# Reading a nanobody interface with a lasso peptide chaperone

The target was a PqqD family chaperone of lasso peptide biosynthesis, from Streptomyces: MSYSLAPHVAAAETDDGMVLLHETTGRYWMLNTTGAAVVRSLRQGKEVAEIVDELSARFSLDITRVTADVDALLKRLTEAGLVTR

The starting binder was a nanobody (VHH): QLQLQESGPGLVKPSETLSLTCTVSGGSVISDGYSNGWIRQPPGKGLEWIGHIFSSGRTNYNPSLENRVTISVDTSKNQFSLKLSSVTAADTAVYYCARGRRVNPFFWEFEVRGQGTLVTVSS

The predicted pose of the binder on its target:
Amino acid sequence: MSYSLAPHVAAAETDDGMVLLHETTGRYWMLNTTGAAVVRSLRQGKEVAEIVDELSARFSLDITRVTADVDALLKRLTEAGLVTR
Amino acid sequence: QLQLQESGPGLVKPSETLSLTCTVSGGSVISDGYSNGWIRQPPGKGLEWIGHIFSSGRTNYNPSLENRVTISVDTSKNQFSLKLSSVTAADTAVYYCARGRRVNPFFWEFEVRGQGTLVTVSS
């Protein structure tokens, strides 16, 4: 199962993260470096499990915590209409 | 109830600096866990993110605009502001100020809070 950016969602890279803007509602989310990496990987078509593995290795983070944080992020982005399954 | 209101000139000449102010009422412009930002909507187009400023004073700007954008805070007036330098007709838009809150360590949630103000760049 994979996620993608919803229609009419613009992404802007920043120095230390990313901004996702819903172009019709004006709601937006600022993501830090880790959150931005998640969204970049989703846009490349990667599955959640692969994203979690890469983030854990790249940032030397506990995989259980990364899994929980990635799941929470995706849930919030879905509720905000920024990401779809 | 916190409210945001945009103000500033509706007409700006090309090559000059667009300057807008957002007045915060019902709360403090600086508050831990909150940040302030600007978005705009050019005529007939979707909304575009401009930038935001954190309570620490740190800013993030849209890379497509970053050399031209300054966002700052005036705590004595409970306001934050936008300056966009070297404007052209492409900068004609409705400008909105917005306020965000930290949701967790990875991200902040913002929404459009003001009613918007049209700025036209024209000779």

The site spanned the target's strands and neighbouring helices. The binder's CDR3 ran along one strand, pairing backbones with target Tyr28, Met30 and Asn32 and reaching toward Leu73 and Arg76 on a helix. CDR2 met target Asp16 and Met30, while framework residues covered the surface around target Gly26 and Tyr28.

Numbering is sequential along each chain and follows no antibody scheme. All structures and binding effects described here were computed rather than measured. Each candidate was compared with the working design, the best one up to that point.

## 1. His52 to Pro

His52 in CDR2 rested against target Met30. Its mutation to proline was predicted to be harmless, but brought no gain and was not kept. Proline still reached Met30, which lost binder Phe54 as a partner and gained Trp49 and Asn60, perhaps an even trade.

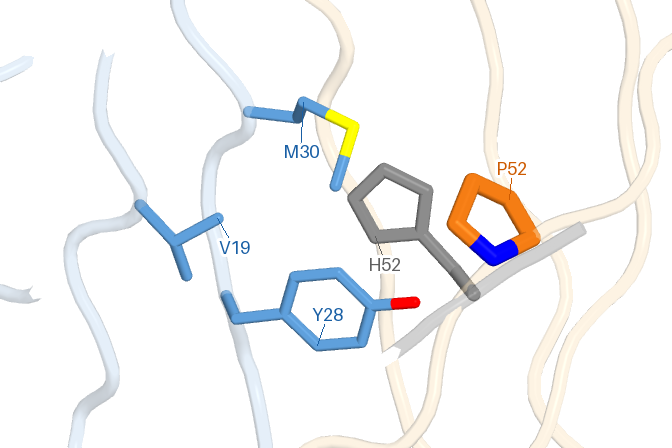
His52 to Pro near target Tyr28 and Met30, with the old side chain gray, the new one orange and target residues blue. In every panel, a dashed line is a polar contact in that particular model; the text counts only contacts that most of the models share.

## 2. Val103 to Trp

Val103 in CDR3 only grazed target Arg76. With tryptophan there, predicted binding was about the same, and valine stayed. The indole lay against Arg76, but the loss of binder Leu47's backbone hydrogen bond to target Glu23 may have offset that.

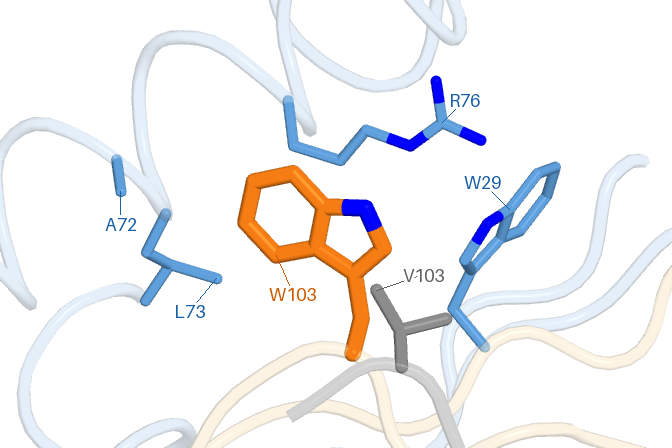
Val103 to Trp, with target Trp29, Leu73 and Arg76.

## 3. Phe106 to His

In CDR3, Phe106 contacted target Asn32, Thr34 and Asp69. Histidine was predicted to be harmless and was not adopted. It kept those contacts and added hydrogen bonds to Asn32 and Asp69, which possibly only repaid the cost of taking polar groups out of water.

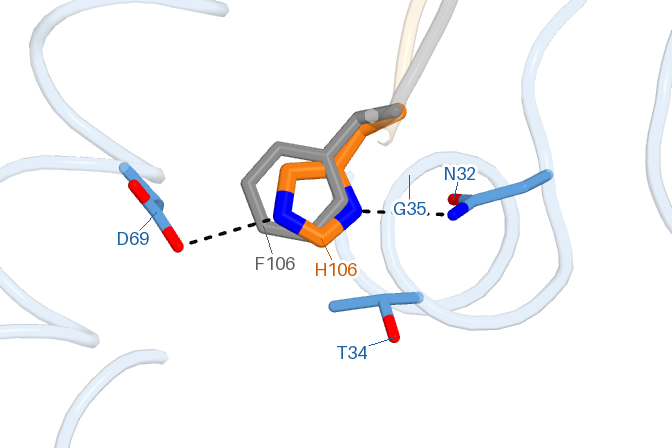
Phe106 to His beside target Asn32, Thr34 and Asp69.

## 4. Asn60 to Ser

Asn60 in CDR2 formed a hydrogen bond with target Asp16. Shortening it to serine made little predicted difference, so the working design stood. Serine also bonded to Asp16, suggesting that either small polar residue could do this job.

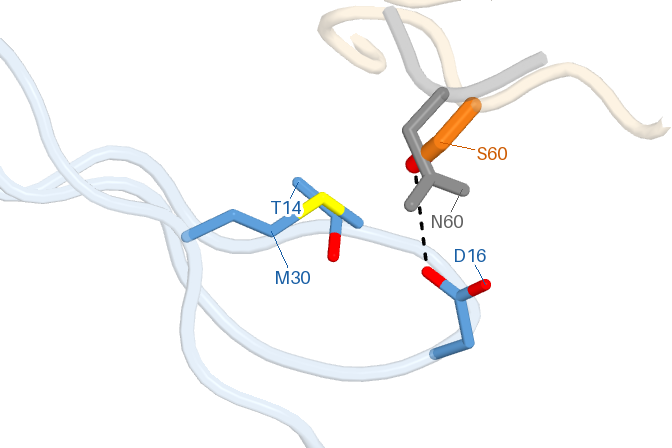
Asn60 to Ser near target Thr14, Asp16 and Met30.

## 5. Phe54 to Leu

Phe54, also in CDR2, leaned on target Met30. The leucine candidate was predicted to bind more tightly and became the working design. Leucine kept the Met30 contact, and framework Leu47 now reached target Thr25. A smaller aliphatic group may have fitted the methionine more easily, though the contacts offered no clear explanation.

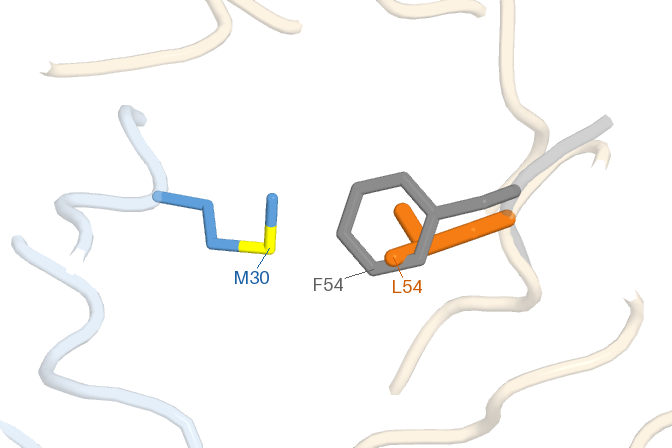
Phe54 to Leu beside target Met30.

## 6. Phe106 to Tyr and Phe107 to Gln

Binder Phe106 paired backbones with target Asn32 and touched Thr34 and Asp69, while its neighbour Phe107 sat among target Trp29, Leu31, Leu73 and Arg76. Mutating both was predicted to be harmless, and neither change was kept. Tyrosine touched Asn32 without the backbone bond, and glutamine retained only Trp29 and Leu31. The contacts did not explain why these losses cost so little.

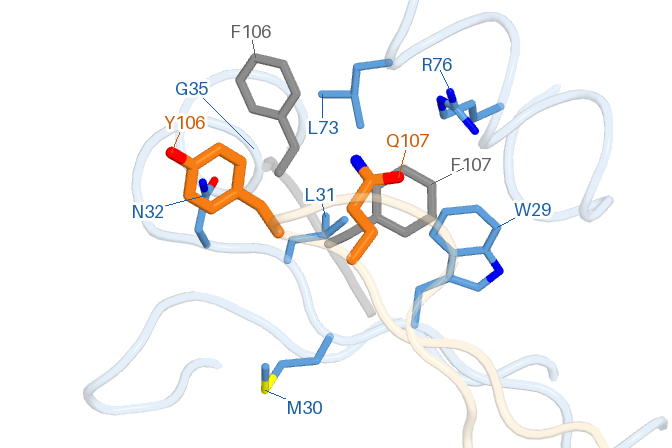
Phe106 to Tyr and Phe107 to Gln, with target Trp29, Leu31, Asn32 and Leu73.

## 7. Phe106 to Leu and Trp108 to Tyr

This CDR3 pair replaced Phe106, against target Thr34 and Asp69, and Trp108, against target Met30. Together the mutations were predicted to be helpful, and both were carried forward. The backbone bonds survived, tyrosine still covered Met30, and leucine additionally reached target Gly35 and Leu73. A branched side chain plausibly nestled better between the helices, but neither mutation was tested alone.

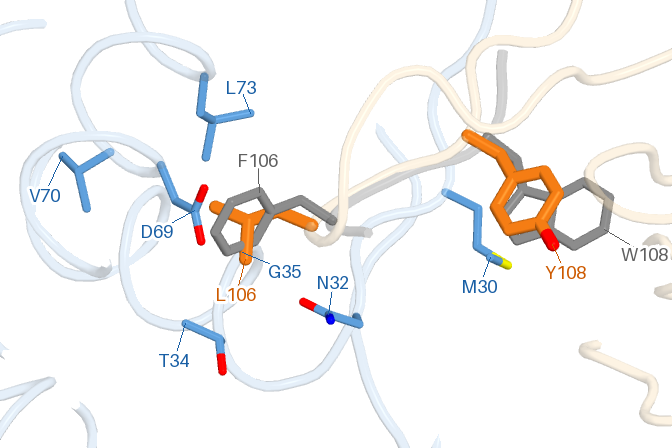
Phe106 to Leu and Trp108 to Tyr, with target Met30, Gly35, Asp69 and Leu73.

## 8. Arg58 to His

Arg58 in CDR2 made a salt bridge with target Asp16. Histidine left predicted binding essentially unchanged, and arginine remained. The imidazole lay against Asp16 and hydrogen-bonded to it, apparently an adequate substitute for the charge pair.

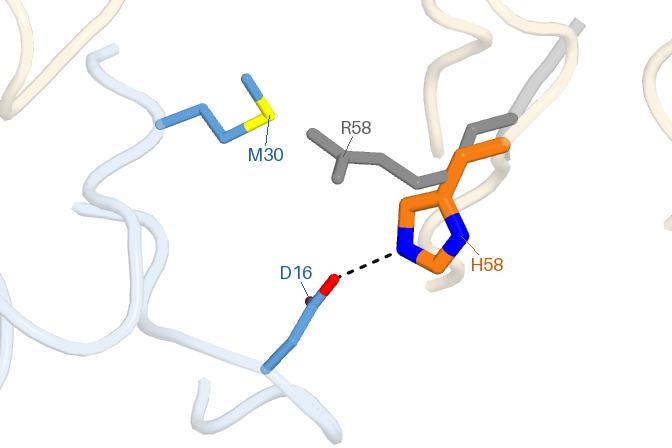
Arg58 to His near target Asp16 and Met30.

## 9. Ala98 to Trp and Tyr108 to Leu

Ala98, at the base of CDR3, scarcely reached target Tyr28, and binder Tyr108 lay over target Met30. The candidate was predicted to bind far more weakly and was dropped. Tryptophan contacted target Gly26 and Tyr28, and leucine held Met30, but framework Ile39 and Leu47 lost contacts along target Thr24 to Gly26. Crowding by the indole, loss of the tyrosine ring, or both could have been responsible.

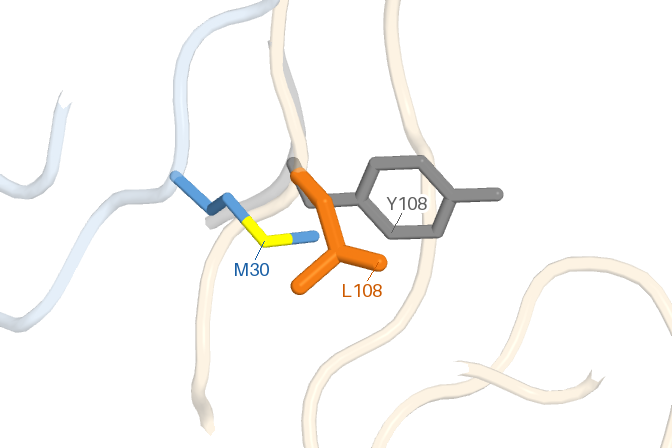
Tyr108 to Leu beside target Met30.

## 10. Phe107 to Arg

Binder Phe107 occupied the patch formed by target Trp29, Leu31, Leu73 and Arg76. Arginine was predicted to be very harmful and was rejected. It merely brushed target Met30 and Leu31. Since neutral glutamine had been tolerated in candidate 6, the likely problem was a positive charge on a largely hydrophobic surface beside Arg76.

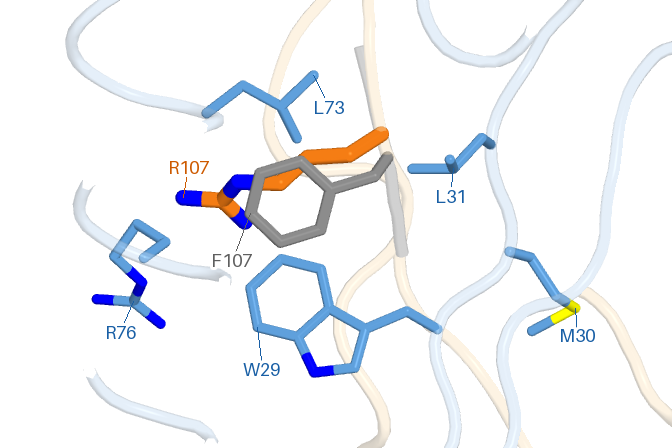
Phe107 to Arg, with target Trp29, Leu31, Leu73 and Arg76.

## 11. Arg58 to Trp

Binder Arg58, the salt-bridge partner of target Asp16, was next replaced by tryptophan. The mutation was predicted to be harmless and was not retained. Like histidine, tryptophan hydrogen-bonded to Asp16, suggesting again that the charge was dispensable.

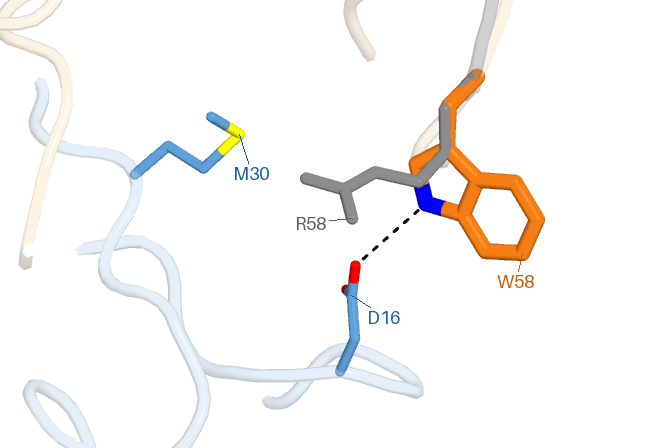
Arg58 to Trp near target Asp16 and Met30.

## 12. Tyr34 to Thr and Val103 to Ile

Tyr34 in CDR1 had no lasting contact with the target, and Val103 in CDR3 just skimmed target Arg76. The pair was predicted to be harmful and was discarded. Neither replacement gained a contact, and binder Leu47 lost target Thr25. That loss had been tolerated in candidate 8, so the cause remained unclear.

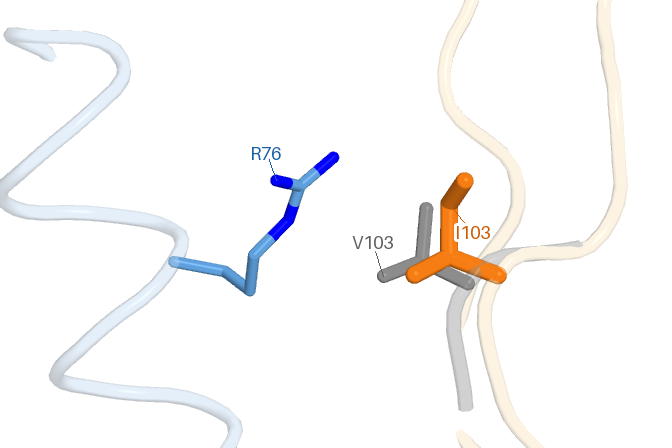
Val103 to Ile beside target Arg76.

## 13. Gly37 to Ile

Gly37 in CDR1 made only glancing contact with target Tyr28. With isoleucine, the binder was predicted to bind more weakly, so glycine stayed. The new side chain met Tyr28, but framework Ile39 lost both that residue and target Gly26. The added bulk seemed to displace existing packing.

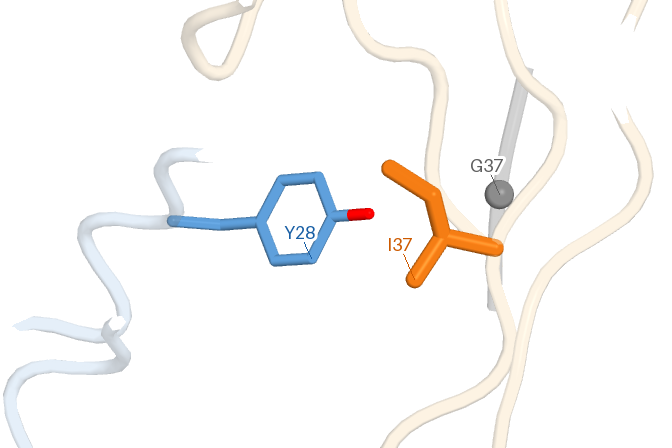
Gly37 to Ile beside target Tyr28.

## 14. Asn60 to Tyr

In the working design, Asn60 touched target Thr14 and hydrogen-bonded to Asp16. Tyrosine was predicted to be helpful and was adopted. It preserved a bond to Asp16 while spreading across target Thr14, Asp16 and Met30. The ring probably supplied buried surface that neither asparagine nor serine could offer.

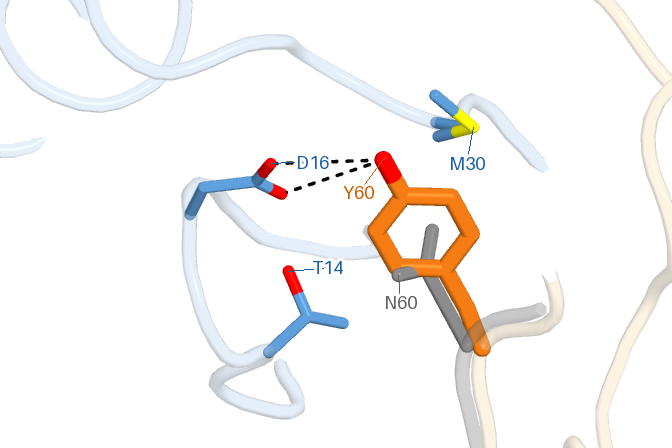
Asn60 to Tyr near target Thr14, Asp16 and Met30.

## 15. Pro105 to Arg and Phe107 to Tyr

In CDR3, Pro105 bonded through its backbone to target Asn32, and Phe107 contacted target Trp29, Leu31, Leu73 and Arg76. This candidate was predicted to bind more tightly, and both mutations entered the working design. The old contacts persisted, and arginine added a salt bridge to target Asp69, despite lying near target Arg65. That bridge was a plausible contributor, although its effect could not be separated from the tyrosine's.

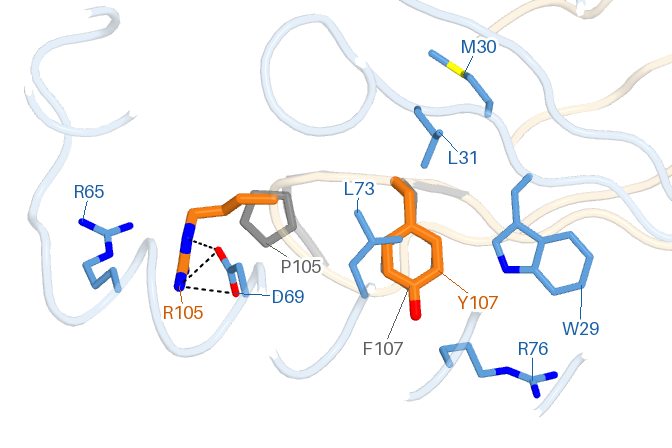
Pro105 to Arg and Phe107 to Tyr, with target Trp29, Arg65, Asp69 and Arg76.

## 16. Arg105 to Tyr and Glu111 to Pro

Binder Arg105 paired with target Asp69, while Glu111, later in CDR3, lay at the fringe of target Gly26 and Arg27. The two mutations were predicted to be strongly harmful and were not kept. The salt bridge vanished, as did binder Asn104's bond to the Asp69 backbone. Proline may also have distorted the strand, since its neighbours Phe110 and Val112 both lost contacts.

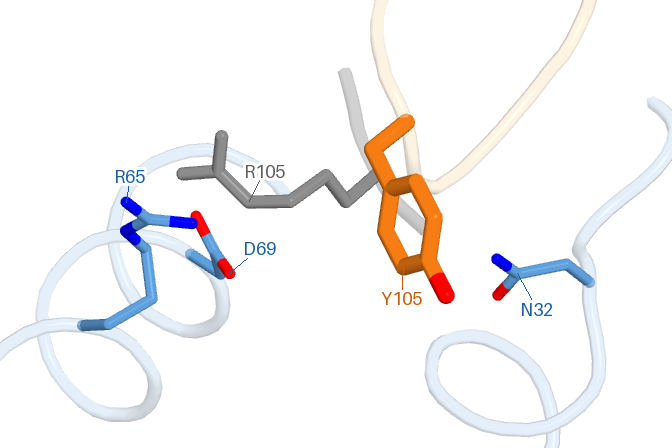
Arg105 to Tyr near target Asn32, Arg65 and Asp69.

## 17. Glu109 to Ile

Glu109 in CDR3 bridged target Arg27 and Arg76 while resting on Trp29. The isoleucine candidate was predicted to bind much more weakly and was set aside. Isoleucine touched Trp29 and Arg76, but both salt bridges were gone. Hydrophobic contact apparently could not replace a negative charge between the arginines.

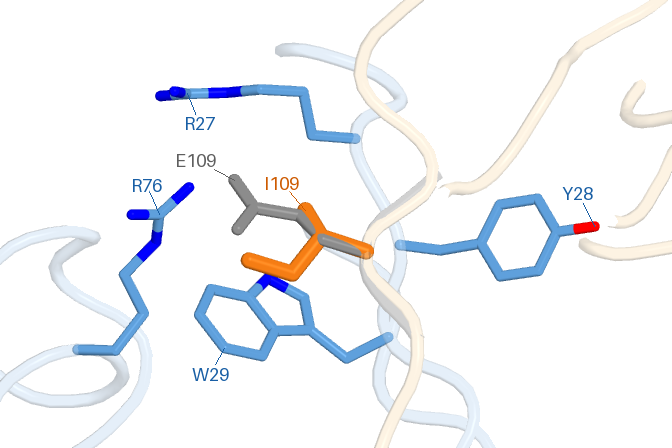
Glu109 to Ile, with target Arg27, Trp29 and Arg76.

## 18. Leu54 to Trp and Tyr60 to Arg

Both CDR2 residues touched target Met30, and Tyr60 also engaged target Thr14 and Asp16. Replacing them was predicted to be harmful, so the working design stood. Tryptophan kept Met30, while arginine formed a salt bridge with Asp16 but gave up the tyrosine's packing. Either that loss or renewed bulk at position 54 might account for the result.

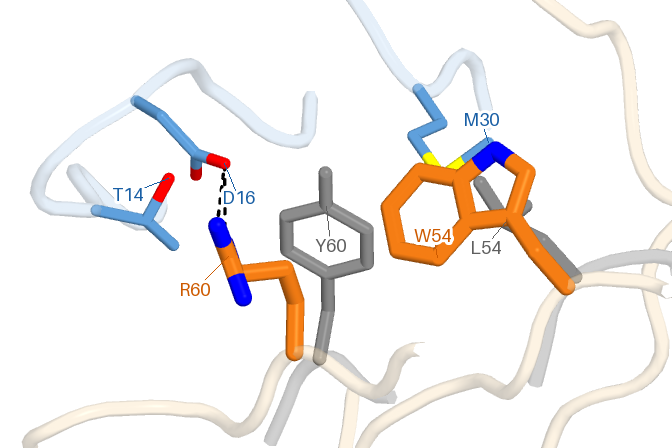
Leu54 to Trp and Tyr60 to Arg, with target Thr14, Asp16 and Met30.

## The final design

The best design was candidate 15, carrying Phe54 to Leu, Asn60 to Tyr, Pro105 to Arg, Phe106 to Leu, Phe107 to Tyr and Trp108 to Tyr. It was predicted to bind far more tightly than the starting nanobody, through a confidently modelled interface.

Its sequence was: QLQLQESGPGLVKPSETLSLTCTVSGGSVISDGYSNGWIRQPPGKGLEWIGHILSSGRTYYNPSLENRVTISVDTSKNQFSLKLSSVTAADTAVYYCARGRRVNRLYYEFEVRGQGTLVTVSS

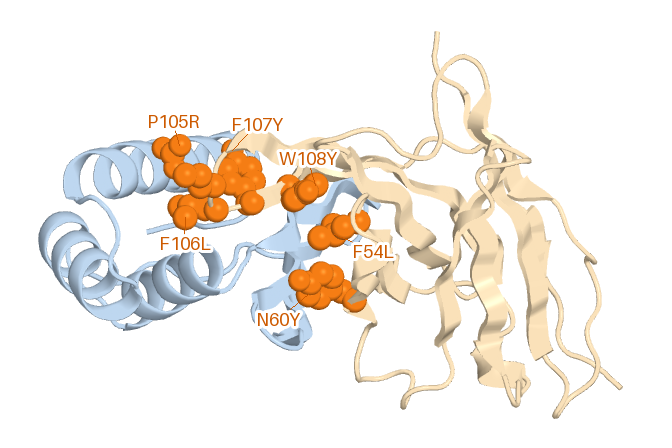
The final complex, with the target pale blue, the binder pale orange and side chains that differ from the start as orange spheres.

## What this target wants from a binder

The predictions favored a CDR3 that paired backbones with target Tyr28, Met30 and Asn32 through binder positions 110, 108 and 106. The clearest side-chain preferences were an acid at 109, between target Arg27 and Arg76, and an uncharged residue at 107, aromatic in the best design. Arg105 facing target Asp69, Leu106 against the helices and Tyr108 over target Met30 were also favored, though each arrived with a second mutation.

In CDR2, the models preferred a moderate aliphatic side chain at 54 and, at 60, a ring able to pack while hydrogen-bonding to target Asp16. Position 58 accepted each hydrogen-bond donor tried.

The predictions argued against a positive charge at binder position 107, a hydrophobic replacement at 109 and bulk at 37, near the framework's contacts with target Gly26 and Tyr28. Tryptophan at 98 and proline at 111 also looked worth avoiding, although the evidence against them came only from paired mutations.